Side-chain requirements of a nanobody designed against a bacterial cupin

The target is a cupin type-2 domain-containing protein from Bacillales, and the sequence used may be a single domain of it. The site spans several β-strands and their adjoining loops, where hydrophobic side chains lie among lysines, histidines and an arginine.

Target sequence: MKKQKLTDFVEYNKERFTKHVIFNEGDSTVFVLNFEPGQSLPAHKHPGANVYLLVLQGQGVFSINQEQIDVVKDDVVFCPGDEEMAFTNNGKTNASLYVMLAKDGKNA

Starting nanobody sequence: QVQLQESGGGLVQAGGSLRLSCAVSGIDVDFNNMYWYRQAPGKQRELVAIINFGDLTNYADSAKGRFTISRDNTKNTVYLQMDNLKPEDTAVYYCNAERDGQHYWGQGTQVTVSS

Backbone model:
């Protein structure tokens, strides 16, 4: 069993969003992404993995295969690895995302 | 401008090891998906290894257990450690980065495994 305190991984930086890995267990990884207002995660895919995420704090907009989805605290999002995903904190407060990548058993 | 430069290829006997390096500029290896591909003579380019944005690694069946992808964020460099090499691993190995739906390729480095 491994235990971590989530607040140890919430850190904001004025120059760009931060990424902090909490667990890396071979077939899955868990990390936190932290965005000051206006910061963005560029578009990308997650080959060979599914994305499960929770909006821990704040708000923003996901772009998934060019469709936009507004999110707020406590929203959960699933994105298959072959779908392109981007995120922007378009609000006035800090945003944090709790993310798990889990292998989907497919070749990447 | 995104640029990737592979190095570390060469001639090695079967059972040997090589470490490939991919020096990257214009893109942060810690904040993007990074890949190794290879292309053997007369064959299609095939995926060998991935290190995802969240540090999740994945391997082709032919590489699993023998190859290890990693990155060094202070050097902005991606590695492929290749152990227990076989003649069928002979190929040009390419580094690849993904950003904003675009893929960027290096020039490749030749790996030749003699029996």
């Amino acid at each position: 069993m491994k235990k971590q305190k989530l607040t140890d991984f919430v850190e904001y930086n004025k120059e760009r969003f931060t990424k902090h890995v909490i667990f890396n267990e071979g077939d899955s990884t868990v990390f936190v992404l932290n965005f000051e207002p206006g910061q963005s995660l560029p578009a990308h895919k997650h080959p060979g993995a599914n994305v499960y995420l929770l909006v821990l704090q704040g708000q923003g907009v996901f772009s998934i295969n060019q469709e936009q989805i507004d999110v707020v605290k406590d929203d959960v999002v699933f994105c298959p690895g072959d779908e392109e995903m981007a995120f922007t904190n378009n609000g006035k407060t800090n945003a944090s995302l709790y993310v798990m990548l889990a292998k989907d058993g497919k070749n990447a | 401008q995104v640029q990737l430069q592979e190095s570390g290829g060469g001639l090695v006997q079967a059972g040997g090891s090589l470490r490939l390096s991919c020096a990257v500029s214009g893109i942060d290896v810690d904040f993007n998906n990074m890949y190794w591909y290879r292309q053997a003579p007369g064959k299609q380019r095939e995926l060998v290894a991935i290190i995802n944005f969240g540090d999740l690694t994945n391997y082709a069946d032919s590489a699993k257990g023998r190859f290890t992808i990693s990155r060094d964020n202070t050097k902005n460099t991606v590695y492929l450690q290749m152990d227990n090499l076989k003649p069928e691993d002979t190929a040009v190995y390419y580094c690849n980065a993904e950003r904003d739906g675009q893929h960027y390729w290096g020039q490749g480095t030749q790996v030749t495994v003699s029996s």

Every structure and every effect on binding described here is computed, not measured. Residues are numbered sequentially along each chain rather than by an antibody scheme, and belong to the nanobody unless identified as the target's.

In the starting model, Asp28 and Asp30 of CDR1 form salt bridges with target Arg16 and Lys19, respectively. CDR2 rests Phe53 and Leu56 against the target and makes backbone hydrogen bonds through Phe53, Gly54, Asp55 and Thr57. Each mutant is built on and compared with the current lead, initially this design.

The Phe53Ser mutant is dropped, being predicted to bind worse. Phe53 lies against target Phe17, Lys19, Phe31, Leu33 and Leu41, a largely hydrophobic patch. Serine keeps the backbone hydrogen bond to target Lys19 and adds a bond to target His44, but this apparently cannot repay the lost nonpolar contact.

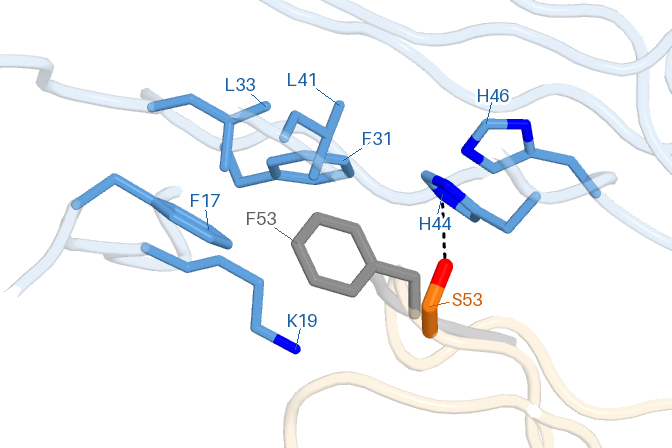
Phe53Ser beside target Phe17, Lys19, Phe31, Leu33, Leu41 and His44, with the old side chain gray, the new one orange and target residues blue. Here and below, any dashes link polar atoms that lie close in one sampled model; the text goes by what most predictions agree on, which may be fewer bonds.

The Glu98Leu mutant is expected to bind less strongly. Glu98, in CDR3, only grazes target His44 and Lys45, and leucine makes no lasting contact. So little contact hardly explains the result, although a negative charge may be useful near the lysine.

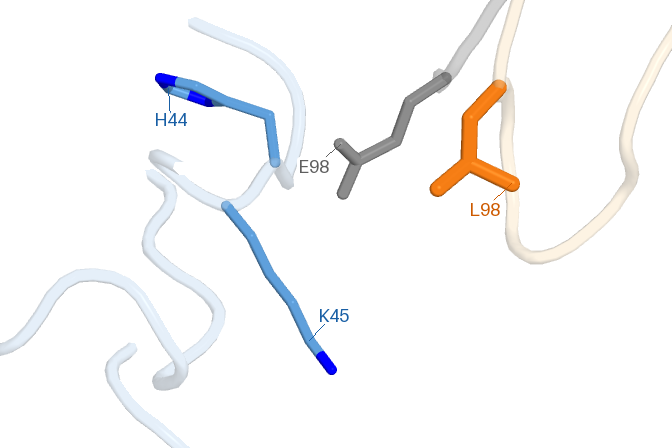
Glu98Leu with target His44 and Lys45.

After Asp28Pro and Tyr35Arg, both in CDR1, the nanobody is predicted to bind much as before, and the current lead stands. Pro28 gives up the salt bridge to target Arg16, Arg35 only brushes target Pro47 where tyrosine rested on it, and Asp30 loses its bridge to target Lys19. New contacts, of Asn33 with target Pro47 and of Phe53 with target His44 and His46, may compensate.

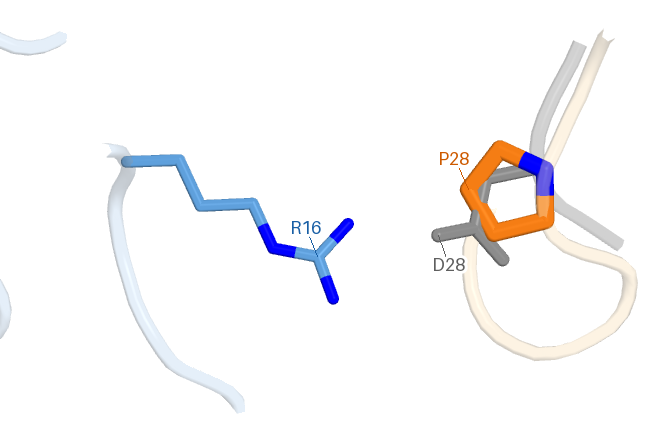
Asp28Pro with target Arg16.

What Asn33Phe produces is far weaker predicted binding. Asn33, in CDR1, hydrogen-bonds to the backbone of target Lys45. Phenylalanine lies along the target loop from His44 to Pro47 but cannot make that bond, suggesting that a small polar group suits this position better than a broad ring.

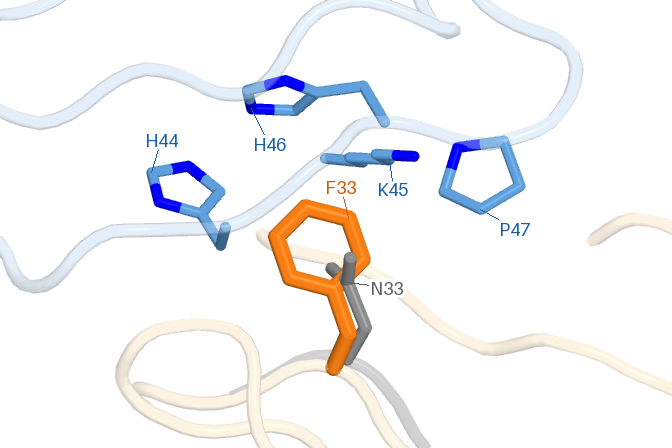
Asn33Phe with target His44, Lys45, His46 and Pro47.

With Phe53Leu in place, modelled binding is stronger, and this mutant becomes the current lead. Leucine retains contact with target Lys19, Phe31, Leu33 and Leu41, giving up target Phe17 and the backbone hydrogen bond. Elsewhere, Asp55 gains a salt bridge to target Lys19, Glu98 settles against target His44, and Gly101 bonds backbone to backbone with target Ala43. Unlike serine, leucine keeps the position hydrophobic, and its smaller size may let the loops seat better.

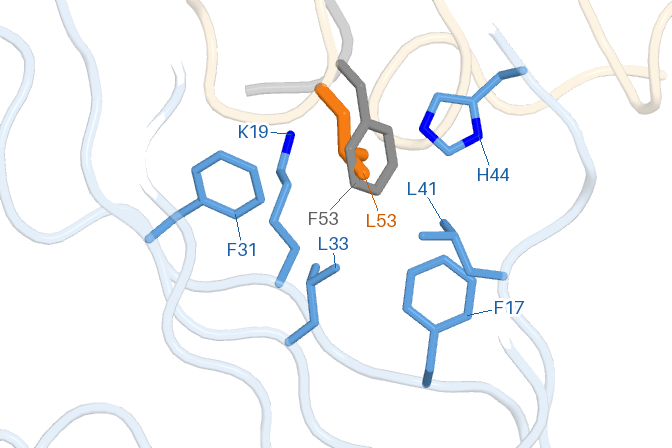
Phe53Leu with target Phe17, Lys19, Phe31, Leu33 and Leu41.

Engagement of the target by the Leu56Glu and Asp100Ser double mutant is predicted to fall sharply. In the current lead, Leu56 contacts target Asp27, Ser28, Thr29, Leu101 and Lys103, while Asp100 of CDR3 touches target Pro42 and hydrogen-bonds to the backbone of target Ala43. The mutant cannot be placed reliably, so its contacts are unknown. A carboxylate near target Asp27 and Leu101 could be costly, but either mutation may be responsible.

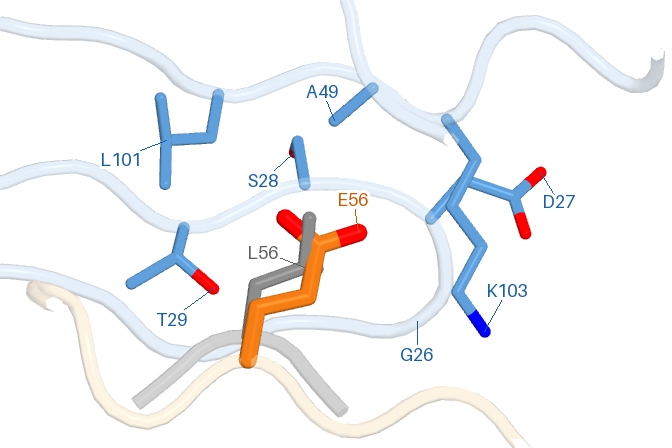
Leu56Glu with target Asp27, Ser28, Thr29, Leu101 and Lys103.

The mutant combining Asn33Thr with the reversion Leu53Phe is set aside, with worse predicted binding. Threonine loses the bond to the backbone of target Lys45. Phenylalanine recovers its earlier contacts, while Asp55 loses its links to target Lys19 and Asn24. Since the reversion undoes a known gain, the cost of threonine itself is unclear.

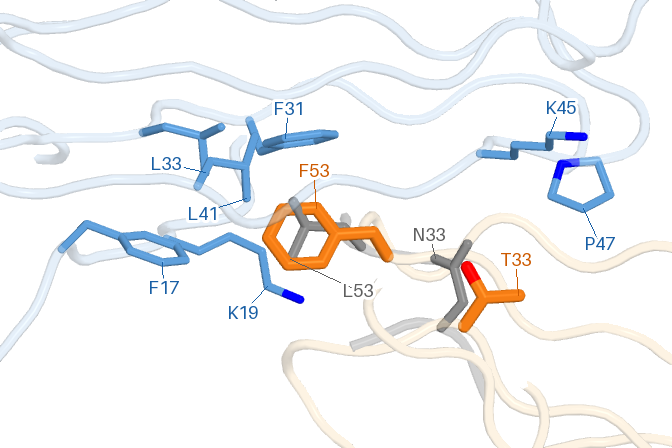
Leu53Phe and Asn33Thr with target Phe17, Lys19, Phe31, Lys45 and Pro47.

The Asn33Arg and Gly54Arg mutant is expected to bind far less strongly. Long, charged side chains replace Asn33, bonded to target Lys45, and Gly54, whose backbone bonds to target Thr29. No dependable arrangement of the complex emerges. Crowding or repulsion by the target's lysines is plausible, but the two mutations cannot be separated.

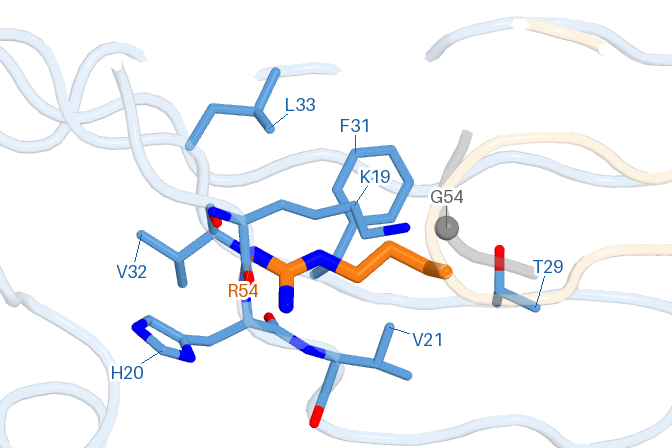
Gly54Arg, laid onto the earlier design's pose, with target Lys19, Val21, Thr29 and Phe31.

After Phe31Leu, the nanobody is computed to bind about as before, and the mutation is not adopted. This CDR1 phenylalanine lies against target Arg16, Phe17 and Thr18. Leucine keeps the arginine and phenylalanine contacts, so the aromatic ring seems dispensable.

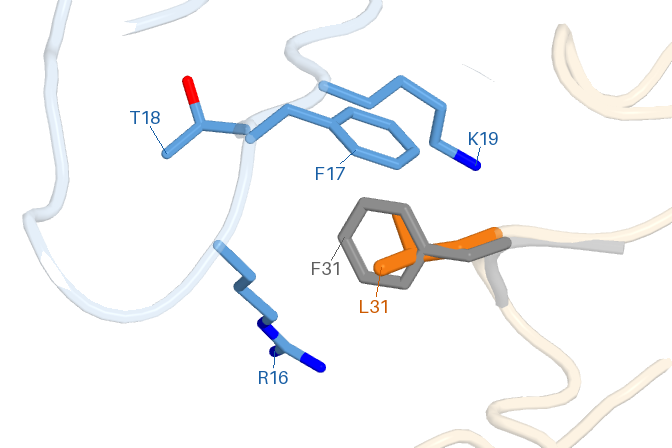
Phe31Leu with target Arg16, Phe17, Thr18 and Lys19.

Together, Glu98Tyr and Asp100Gly produce weaker predicted binding. Tyr98 still meets target His44 but lacks the glutamate's hydrogen bond to the backbone of target Lys45. Gly100 surrenders the contact with target Pro42 and the bonds to target Ala43, and the Asp55 salt bridge also disappears. CDR3 appears to rely on polar bonds to this loop's backbone, though each mutation's share is unresolved.

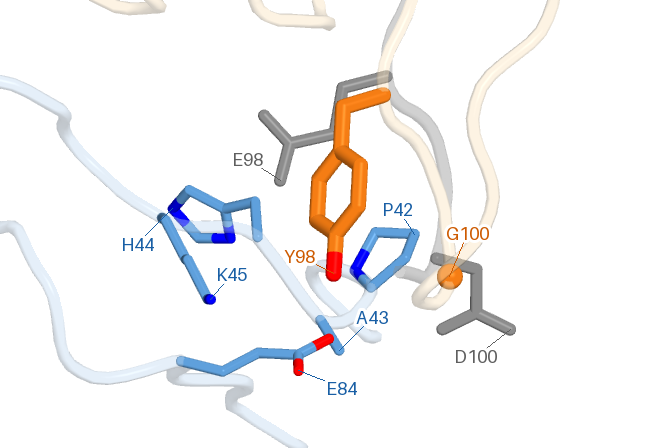
Glu98Tyr and Asp100Gly with target Pro42, Ala43, His44 and Lys45.

With Phe31Asp in place, modelled binding is weaker than for the current lead. Aspartate forms a salt bridge with target Arg16 and still touches target Phe17, but leaves target Thr18, and Asp55 loses its bridge to target Lys19. As leucine is tolerated here, nonpolar surface probably matters more than an added charge pair.

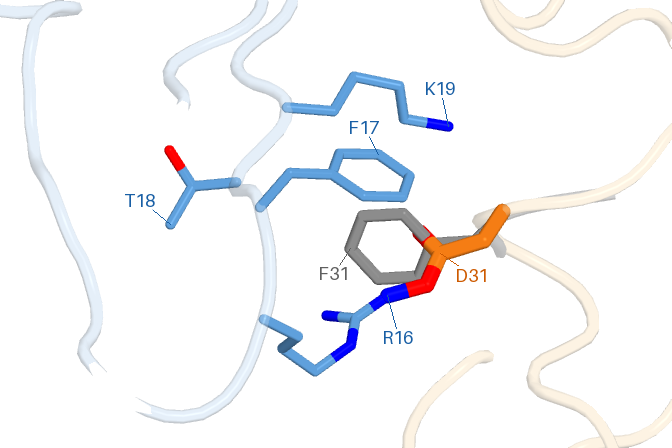
Phe31Asp with target Arg16, Phe17, Thr18 and Lys19.

When Asn33Phe is made in the Leu53 background, predicted engagement of the target wanes steeply. The ring meets target His44 and His46, but the bond to target Lys45 is gone. Leu53 also parts from target Leu33 and Leu41, and the Asp55 salt bridge breaks, as though the added bulk displaces CDR2.

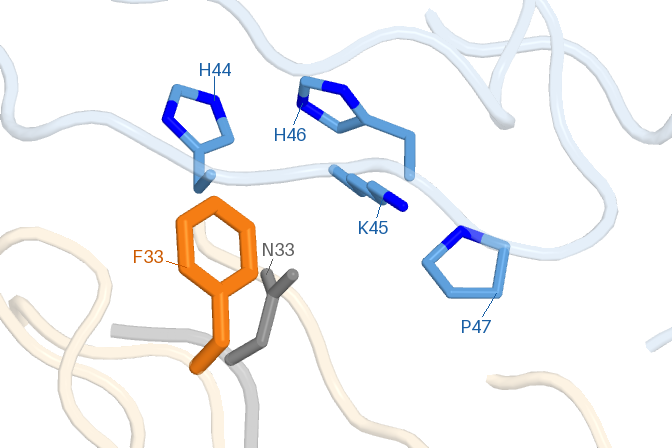
Asn33Phe beside the target loop from His44 to Pro47.

The Asn52His mutant is predicted to bind better and is kept as the current lead. Asn52, in CDR2, scarcely reaches target Leu101. Histidine fits against target His46, Pro47 and Leu101, and hydrogen-bonds to that histidine and the proline's backbone. Its polar ring seems to fill underused space, outweighing the contacts lost by Tyr35 with target Pro47 and by Leu53 with target Phe31 and Leu33.

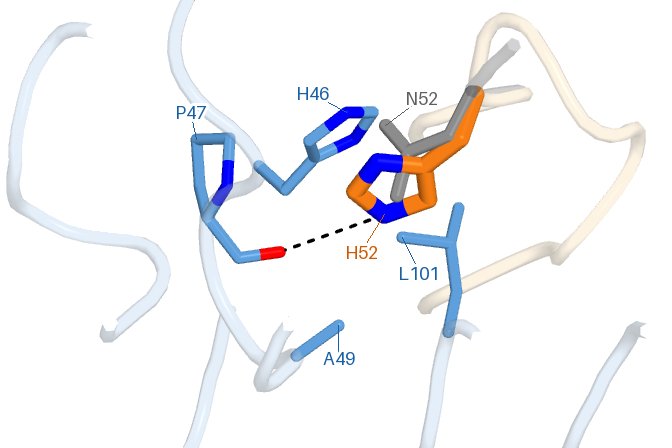
Asn52His with target His46, Pro47, Ala49 and Leu101.

The Asp28Gly and Gly54Gln mutant is expected to bind much less strongly. Gly28 loses the salt bridge to target Arg16. Gln54 keeps the backbone bond to target Thr29, touches target Phe31 and Leu101, and bonds to target His46. However, His52 loses its own bond to that histidine, and target Lys19 loses the Asp30 bridge and its packing with Leu53. Glutamine may crowd its neighbours, although the mutation at position 28 could also contribute.

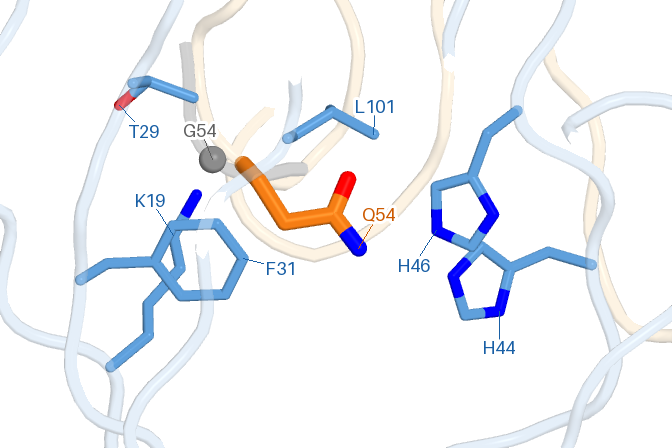
Gly54Gln with target Lys19, Thr29, Phe31, His46 and Leu101.

After Asp30Lys, the nanobody is predicted to bind more loosely. The backbone hydrogen bond to target Lys19 survives, but the salt bridge gives way to one lysine lying against another. Repulsion between their charges is a likely cause, and renewed contact of Leu53 with target Phe31 does not make up the loss.

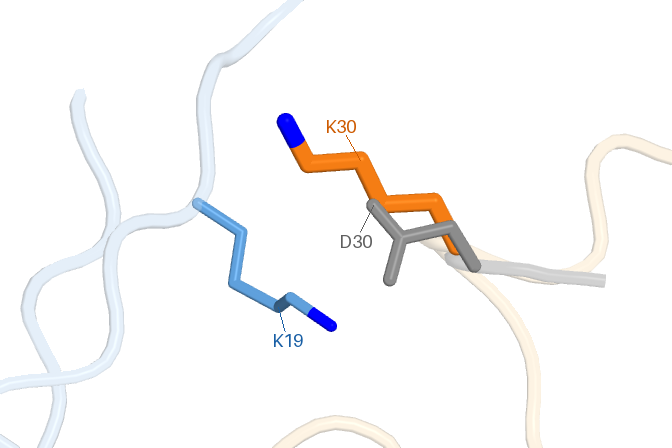
Asp30Lys with target Lys19.

What Phe31Leu and Asn58Asp produce together is tighter predicted binding, and both pass into the current lead. Leu31 stays against target Arg16 and Phe17 but leaves target Lys19. In CDR2, Asp58 exchanges the asparagine's contacts with target Gly48 and Ala108 for a salt bridge to target Lys103. Tyr35 regains target Pro47 and Leu53 regains target Phe31, while His52 loses its bond to target His46. The earlier neutrality of Phe31Leu points toward the new charge pair, though Asn58Asp is not tested alone.

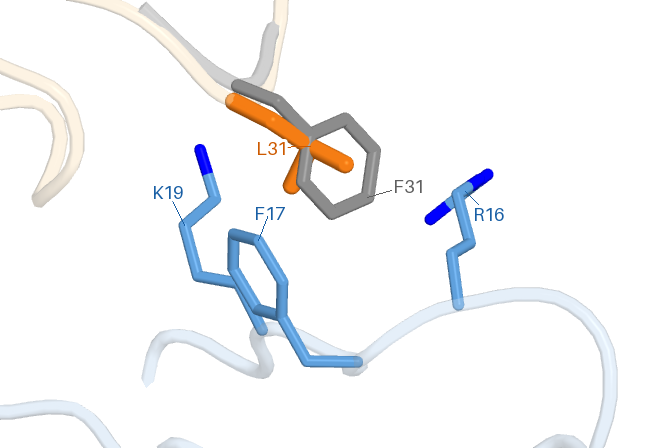
Phe31Leu with target Arg16, Phe17 and Lys19.

With Tyr35Asp in place, computed binding is weaker than for the current lead. Aspartate loses the contact with target Pro47, Gly101 loses its bond to target Ala43, and Glu98 comes close to the like-charged target Glu84. Arginine was tolerated here alongside Asp28Pro, so a short, acidic side chain may be the difficulty, more than the absence of tyrosine.

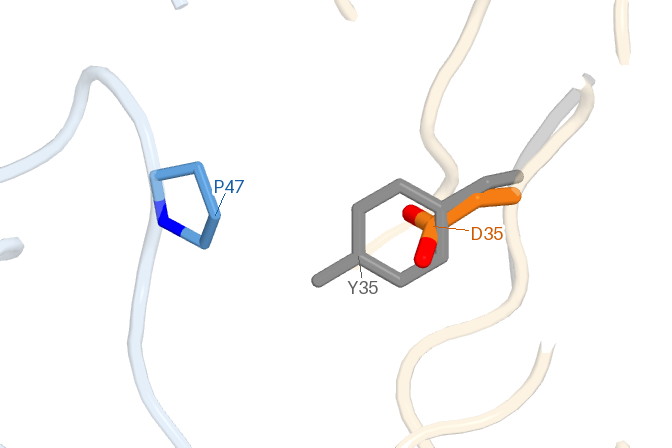
Tyr35Asp with target Pro47.

The best design overall carries Phe31Leu, Asn52His, Phe53Leu and Asn58Asp. It is predicted to bind far better than the starting nanobody, and its interface is modelled with confidence.

Final sequence: QVQLQESGGGLVQAGGSLRLSCAVSGIDVDLNNMYWYRQAPGKQRELVAIIHLGDLTDYADSAKGRFTISRDNTKNTVYLQMDNLKPEDTAVYYCNAERDGQHYWGQGTQVTVSS

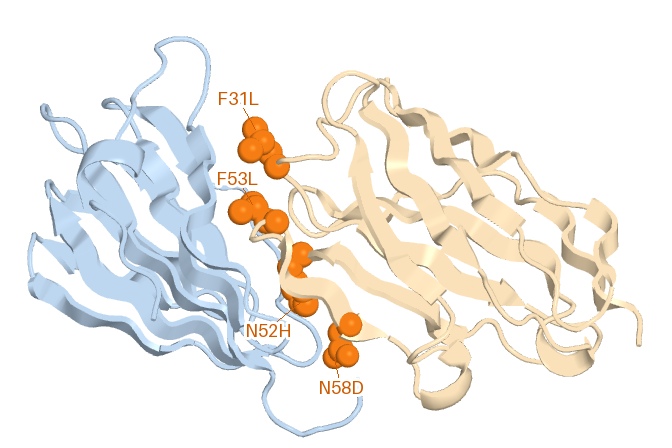
The whole final complex, with the target pale blue, the nanobody pale orange and the side chains that differ from the start as orange spheres.

The predictions favor an interface centred on CDR2. They prefer histidine at 52 against target His46, Pro47 and Leu101, and leucine at 53 on the hydrophobic patch around target Phe31, where phenylalanine does less well and serine worse still. Aspartates at 55 and 58 pair with target Lys19 and Lys103. Gly54 and Leu56 seem best retained, although the evidence comes only from double mutants.

On either side, the predictions favor an acid at 30 facing target Lys19, a nonpolar residue at 31, a compact hydrogen-bonding asparagine at 33, tyrosine over aspartate at 35, and Glu98 and probably Asp100 along the target loop from Pro42 to Lys45. They disfavor bulk at 33, positive charge at 30, and aspartate at 31 or 35. Across this site, a new contact is a poor guide to predicted binding unless it is weighed against the bonds it displaces.